Varying an antibody Fv against bacterial thioredoxin

The starting design was an antibody Fv modelled with its heavy-chain loops gathered around the active-site region of bacterial thioredoxin, a small redox protein. Every structure and binding outcome described here came from prediction, and none was checked by experiment.

Target sequence: MAENVLEFTDANFQSEVLEASEPVLVDFWAPWCGPCKMMMPTIEEIASDYSGRVRVGKLNTDENPGIASASSISAIPTVKLYKGGQVVETFVGVTPKERFAASLDSQL

Starting design: VH: QVQLVQSGAEVKKPGASVKVSCKASGYSIDLDNIHWVRQAPGQGLEWMGYISPDYDYTKYNEKFKGKATMTSDTSASTAYMELSSLRSDDTAVYYCARQLDDSIALAYWGQGTTVTVSS VL: DIVMTQSPSTLSASVGDRVTITCKASQSINTHLAWYQQKPGKAPKLLISDASTLQSGVPSRFSGSGSGTEFTLTISSLQPDDFATYFCQQAQGLPLTFGQGTKLEIK

Computed backbone of the complex, before any changes:
């Protein structure tokens, strides 16, 4: 699997996402979700392209209901961009790489 | 077209175990996102869990943790569910089902396997 | 767990009637609701996904509507093949949960 895509959990979200100094892109997904699987190569490409500048990871909503609920996740896939511990953009549904790239570039 | 064929009916004594198989067949078949649902006599449907071999992932309904074990053999296109320490209230029809790709609506169902537990 | 409550539990109707079955969720499930038909001795058959999306091969007399917590299944002109038990199921989250069923009987 992609070595640049981190795994975020209820246990590490505070330190790895909310307290991170760089922007963090979080892919909220679940193993049952076909569209989430369809988007995985895009997330992997973003993680590779922005390595060292943006932290990219995924959170399994089946296993991490605490953060999923706190993030108001009502549909998956949902991607949220965090900067300074706050959500600066939310992408609902299958999103093309260019949309992620434009948003990330605006925050760098 | 996806077709799920389950193993035949089983009659078991309390304390025994049973392993139900669910073989997927058809054009371009895969075994991902197979759910197990039970229906006790005269009762409604109860979700037991699902298996996703692509992600090496199994999620159980908490009610059935320790009772059910879900596995798969992707080379045989077959999913399995084993029930342990059977009791009379485990008597039910057990279905496997494959969801739609983009939702957990269960589009393809096996014919069901009746498990009867009696002394 | 999200509790799904169907009404009525039993419905008696005649061929040609318009029937409506209601399903309520204990919390919002957006449009993530499925409807199934089940005949005795058979597996359930998916009729409708995502509240209103009719599945391939399902007659157009079946329709679904609703969002949030209230959903309906409507059969516009009942046919003999439609006498069965109907279940709703929420697809919002795990564990998946089903309504208790509505048995549609010939009057």
């Amino acid at each position: 699997m992609a070595e640049n895509v981190l795994e975020f959990t209820d246990a590490n979200f505070q330190s790895e996402v909310l307290e991170a100094s760089e922007p963090v892109l979080v892919d909220f997904w679940a193993p049952w979700c076909g569209p989430c699987k369809m988007m995985m190569p895009t997330i992997e490409e973003i993680a590779s392209d922005y390595s060292g500048r943006v932290r990219v990871g995924k959170l399994n909503t089946d296993e991490n209901p605490g953060i999923a609920s706190a993030s108001s996740i009502s549909a998956i896939p949902t991607v949220k961009l965090y900067k300074g511990g706050q959500v600066v953009e939310t992408f609902v549904g299958v999103t093309p790489k260019e949309r992620f790239a434009a948003s990330l570039d605006s925050q760098l | 077209q996806v077709q799920l064929v389950q193993s035949g009916a089983e009659v078991k004594k309390p304390g025994a175990s049973v392993k139900v198989s669910c073989k997927a067949s058809g054009y371009s078949i895969d075994l991902d996102n197979i759910h197990w649902v039970r229906q006790a006599p005269g009762q409604g449907l109860e979700w037991m869990g699902y298996i996703s071999p692509d992600y090496d992932y199994t999620k159980y309904n908490e009610k059935f943790k320790g009772k059910a074990t879900m596995t798969s053999d992707t080379s045989a296109s077959t999913a399995y569910m084993e029930l342990s320490s059977l009791r009379s209230d485990d008597t039910a029809v057990y279905y496997c089902a494959r969801q739609l790709d983009d939702s957990i609506a269960l589009a393809y169902w096996g014919q069901g396997t009746t498990v009867t537990v009696s002394s | 767990d999200i509790v799904m409550t169907q009404s009525p539990s039993t419905l008696s109707a005649s061929v040609g009637d318009r029937v409506t079955i209601t399903c309520k969720a204990s919390q919002s499930i957006n449009t993530h609701l499925a409807w199934y038909q089940q005949k005795p001795g058979k597996a359930p058959k998916l009729l409708i996904s995502d509240a209103s999306t009719l599945q391939s091969g399902v007659p157009s007399r079946f329709s679904g509507s609703g969002s949030g917590t209230e959903f309906t299944l409507t059969i516009s002109s009942l046919q003999p093949d439609d006498f069965a038990t109907y279940f709703c199921q929420q697809a919002q989250g795990l564990p998946l949960t089903f309504g208790q069923g509505t048995k549609l009987e010939i009057k």

Antibody residues carry H: for the heavy chain or L: for the light chain, and target residues have no prefix. Numbering runs sequentially along each chain rather than by an antibody scheme.

The interface centred on the target's W32. H:N33, H:Y50 and H:I104 lay against this tryptophan, while H:N33, H:Y50 and H:Q99 hydrogen-bonded to its backbone. CDR-H3 met G34 and P35 at the start of the adjoining helix, where K37 formed a salt bridge with H:D32. CDR-H2 reached an acidic loop carrying D62 and E63. Each new design was compared with its parent, the best design up to that point.

The first design combined Y to R at position H:55 with Y to M at position H:57, and predicted affinity decreased sharply. In the parent's CDR-H2, H:Y55 rested against W29 and K37, while H:Y57 covered P31 and E63 and hydrogen-bonded to E63. The variant could not be placed reliably on the target. Losing both rings and putting a positive charge near K37 may have hurt, but the effects could not be separated.

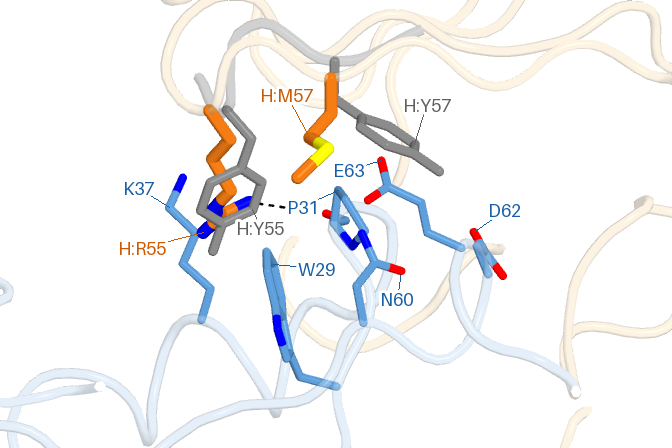
Y to R at H:55 and Y to M at H:57 near W29, P31, K37 and E63, with old side chains gray, new ones orange and target residues blue. Only one of the repeated predictions is pictured each time, with dashes for its possible hydrogen bonds; some don't hold up in repeat predictions, and the text doesn't count them.

Mutating N to H at position H:33 also brought a large decrease in predicted affinity. This CDR-H1 asparagine had touched W32 and bonded to its backbone, and with histidine no dependable binding mode emerged. The ring was probably too bulky for a spot so close to the tryptophan.

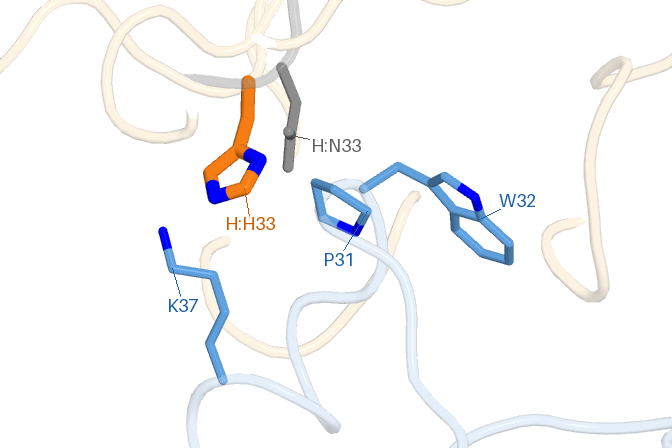
N to H at H:33, beside P31, W32 and K37.

With Q to M at position H:99, in CDR-H3, predicted affinity decreased steeply. Glutamine had hydrogen-bonded to the W32 backbone. Methionine has a similar length but no amide, which suggests that the polar tip mattered, although the new complex was too uncertain to show what happened.

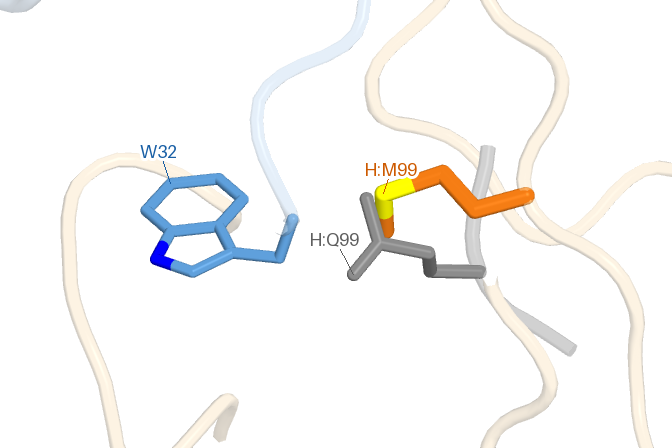
Q to M at H:99, next to W32.

The next design paired Y to A at position H:55 with D to F at position H:101. Predicted affinity increased, and it became the parent. Alanine gave up the tyrosine's packing against W29 and K37, only grazing P31 and K37. In CDR-H3, H:F101 kept the backbone-to-backbone hydrogen bond with G34 and added packing against G34 and P35. Glycine and proline offer a surface better suited to a flat, nonpolar ring than to a carboxylate, a plausible source of the gain, though neither mutation was tested alone.

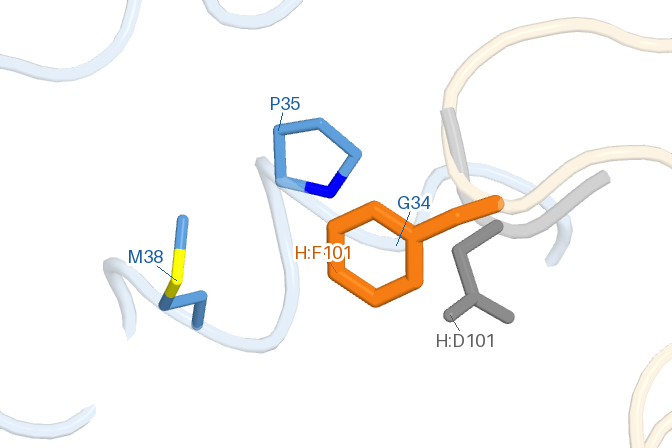
D to F at H:101, with G34, P35 and M38.

Changing I to L at position H:104 increased predicted affinity again, and the leucine was carried forward. Both side chains sat against W32 from CDR-H3, and elsewhere a hydrogen bond from H:S52 to K37 disappeared. The contacts did not explain the gain, though leucine's different branching may have fitted the indole ring better.

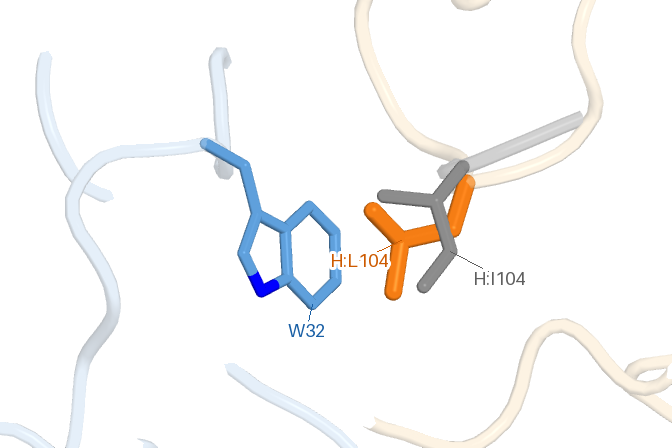
I to L at H:104, alongside W32.

After S to E at position H:52, predicted affinity decreased. The CDR-H2 serine had only brushed P31 and K37, whereas glutamate formed a salt bridge with K37. Meanwhile, L:N30 lost its hydrogen bond to the backbone of S74. A charged group must shed water to enter an interface, and the new pairing may not have repaid that cost. Serine stayed.

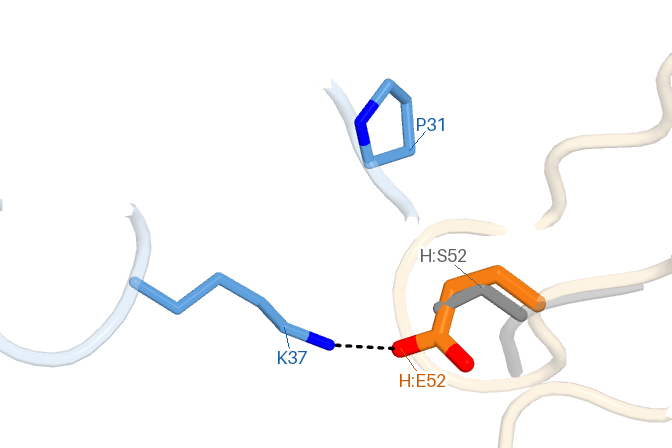
S to E at H:52, near P31 and K37.

Y to H at position H:57, together with L to I at position L:94, decreased predicted affinity as well. Histidine still lay against P31 and E63 but lacked the hydrogen bond to E63, perhaps because it is shorter than tyrosine. In CDR-L3, leucine had packed against D62, while isoleucine made only glancing contact with W32 and D62. H:Y50 also lost its bond to the W32 backbone. Either mutation could have been responsible, and neither was kept.

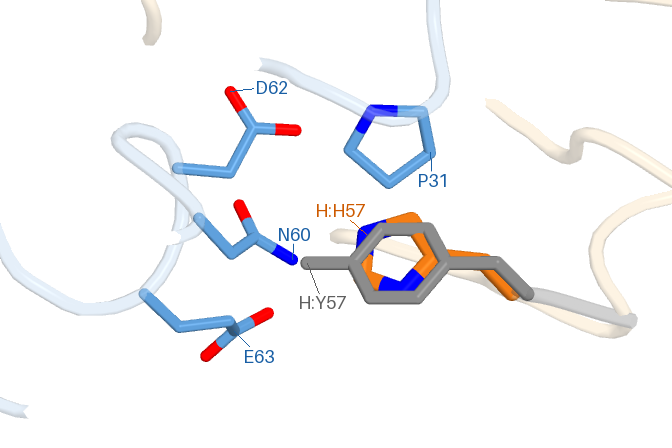
Y to H at H:57, with P31, N60, D62 and E63.

For L to E at position H:104, the result was a large decrease in predicted affinity. Leucine had given W32 a nonpolar neighbour, and the glutamate variant found no trustworthy position on the target. Burying a negative charge against the tryptophan was the likely problem.

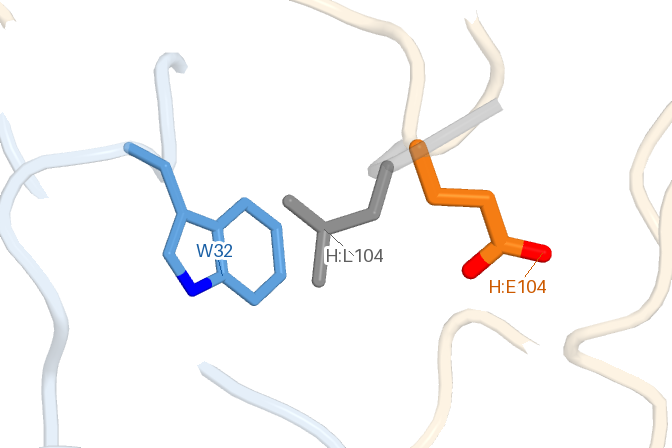
L to E at H:104 beside W32, with the variant laid onto the parent's pose.

Mutating L to K at position L:94 left predicted affinity about the same, so the parent was retained. Packing against D62 gave way to a salt bridge with it. H:S52 regained its hydrogen bond to K37 and H:Y57 picked up contact with D62, but L:N30 lost its bond to the S74 backbone. These gains and losses may have roughly cancelled.

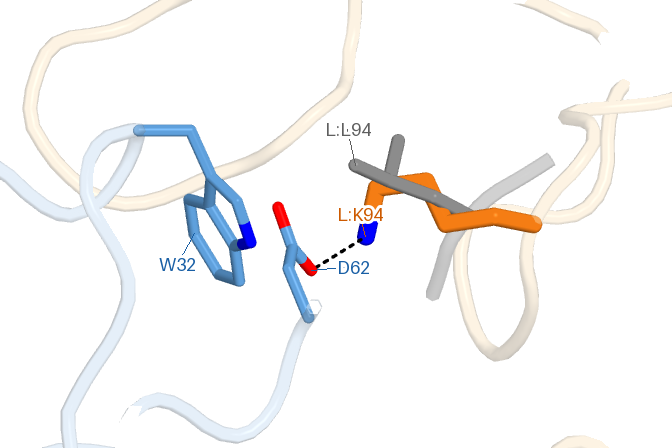
L to K at L:94, near W32 and D62.

F to M at position H:101 decreased predicted affinity substantially. In the parent, phenylalanine spread across G34, P35 and M38. Methionine kept the backbone bond and packing at G34 but lost the other contacts. Being hydrophobic was apparently not enough here, and the helix seemed to favor the breadth of an aromatic ring.

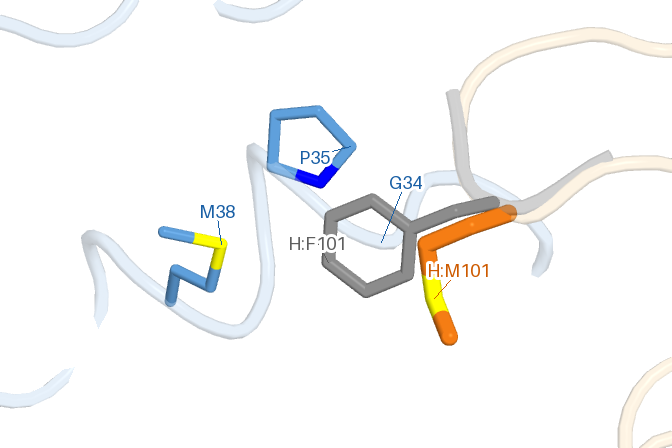
F to M at H:101, beside G34, P35 and M38.

With L to V at position L:94, predicted affinity increased, making this design the new parent. Valine rested against D62 just as leucine had, so the contacts offered no clear reason. A smaller, less flexible side chain may simply have been easier to accommodate.

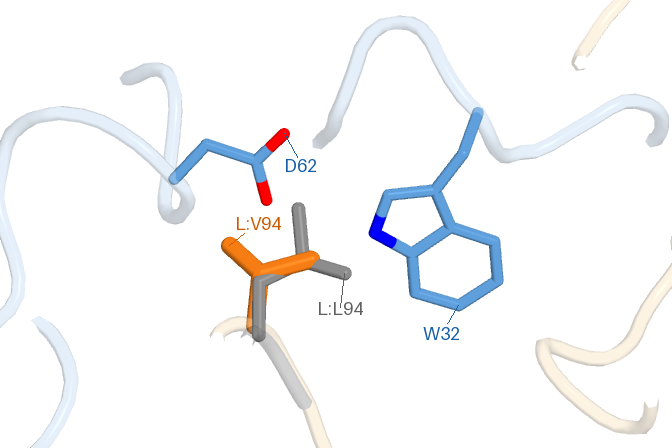
L to V at L:94, with W32 and D62.

A to V at position H:55 made no appreciable difference to predicted affinity, and alanine stayed. Both residues packed against P31, and H:S52 gained a hydrogen bond to the P31 backbone. There seemed to be room for the extra methyl groups but little benefit from them.

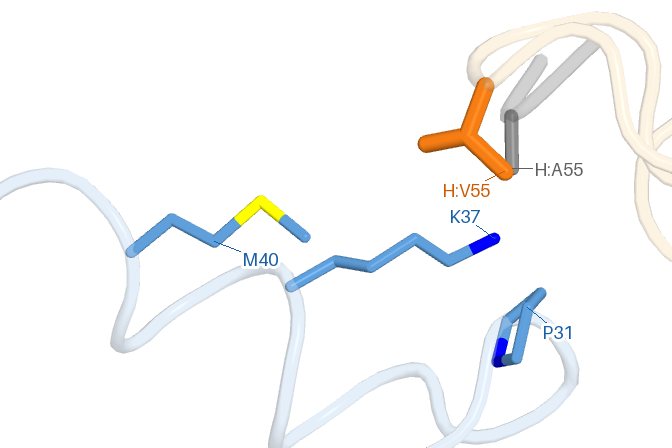
A to V at H:55, near P31, K37 and M40.

Changing D to Y at position H:32 caused a sharp decrease in predicted affinity. The CDR-H1 aspartate had formed a salt bridge with K37, while tyrosine made no lasting contact with the target. Removing negative charge near the lysine, and adding a bulky ring with no partner, probably accounted for the loss.

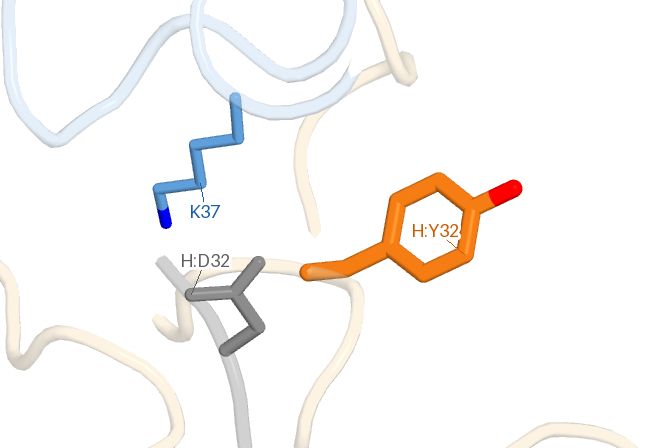
D to Y at H:32, shown with K37.

Another design made four mutations at once: L to D at position H:31, N to A at position H:33, Q to N at position H:99 and H to K at position L:32. Predicted affinity increased, and all four were carried forward. H:A33 still packed against W32 without asparagine's hydrogen bond, consistent with small size mattering more there than polarity. H:N99 preserved the bond to the W32 backbone with a shorter amide. H:D31 came into light contact with K37, where leucine had made no steady contact, and L:K32 in CDR-L1 only skimmed S74, whose backbone the histidine had bonded.

Elsewhere, H:Y50 gained packing against D62 but lost its bond to the W32 backbone. The salt bridge from H:D32 to K37 also disappeared, so that particular pair was dispensable in this design, where K37 paired with H:D54. With several polar contacts lost, the gain was not readily explained, and no single mutation could be credited.

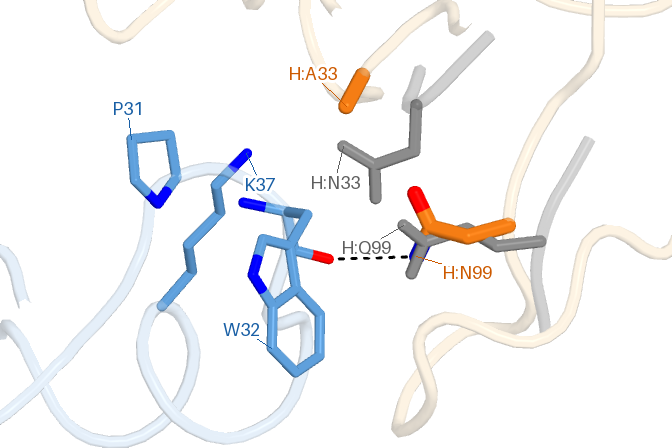
N to A at H:33 and Q to N at H:99, with P31, W32 and K37.

Combining Y to H at position H:50, Y to L at position H:57, Q to L at position L:92 and V to L at position L:94 greatly decreased predicted affinity. H:Y50 had lain against P31, W32 and D62 and hydrogen-bonded to D62, but histidine scarcely reached W32 and D62. H:L57 kept contact with P31 and lost both the packing and the bond at E63. L:L92 could not replace glutamine's bond to the S74 backbone, L:L94 still met D62, and H:A55 came away from P31. Losing so many contacts together probably caused the drop, although each mutation's share was unknown.

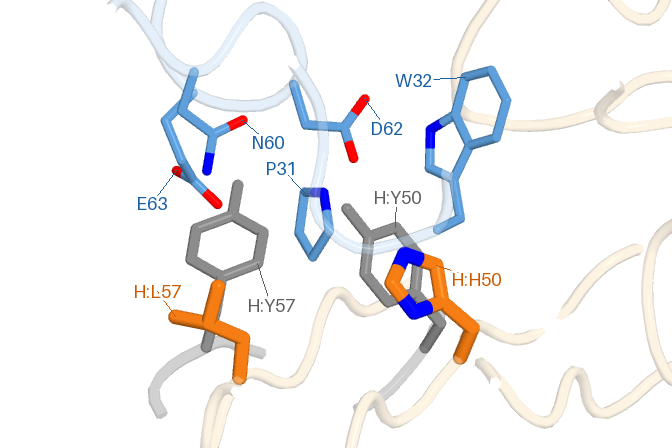
Y to H at H:50 and Y to L at H:57, near P31, W32, D62 and E63.

The best design overall was therefore the parent of that last variant, with a predicted affinity far above that of the start and a confidently modelled interface. It carried H:D31, H:A33, H:A55, H:N99, H:F101, H:L104, L:K32 and L:V94.

Final design: VH: QVQLVQSGAEVKKPGASVKVSCKASGYSIDDDAIHWVRQAPGQGLEWMGYISPDADYTKYNEKFKGKATMTSDTSASTAYMELSSLRSDDTAVYYCARNLFDSLALAYWGQGTTVTVSS VL: DIVMTQSPSTLSASVGDRVTITCKASQSINTKLAWYQQKPGKAPKLLISDASTLQSGVPSRFSGSGSGTEFTLTISSLQPDDFATYFCQQAQGVPLTFGQGTKLEIK

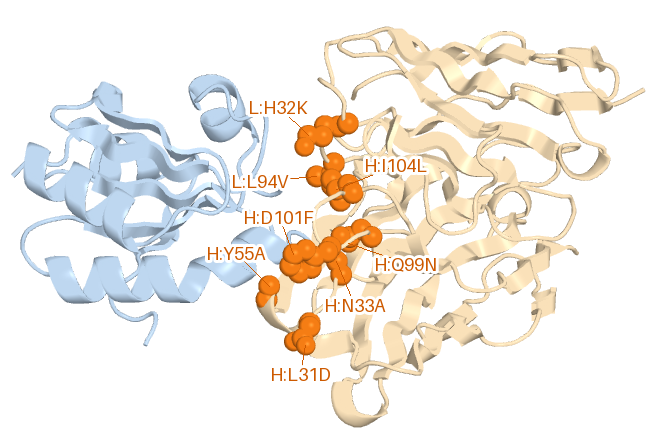
The whole final complex, with the target pale blue, the binder pale orange and the side chains that differ from the start as orange spheres.

The predictions favored a binder that enclosed W32 closely, with a small residue at H:33, leucine at H:104 and an amide at H:99 to bond to its backbone. They favored phenylalanine at H:101 across G34, P35 and M38, with H:D102 also against P35. At the acidic loop, the best design kept tyrosines at H:50 and H:57, which covered P31 and hydrogen-bonded to D62 and E63 respectively. H:K59 bonded to the D62 backbone, and a compact valine was preferred at L:94. Around this core, alanine or valine served at H:55, L:Q92 held the S74 backbone, and acidic residues lay near K37.

The changes to avoid, by these predictions, were a bulky ring at H:32 or H:33, a negative charge at H:104, and methionine in place of the H:99 amide or the H:101 ring. Every design that replaced the tyrosine at H:50 or H:57 also fared worse, though always alongside other mutations. New salt bridges from H:52 or L:94 did not increase predicted affinity, which suggests that close fit counted for more on this surface than extra charge pairs.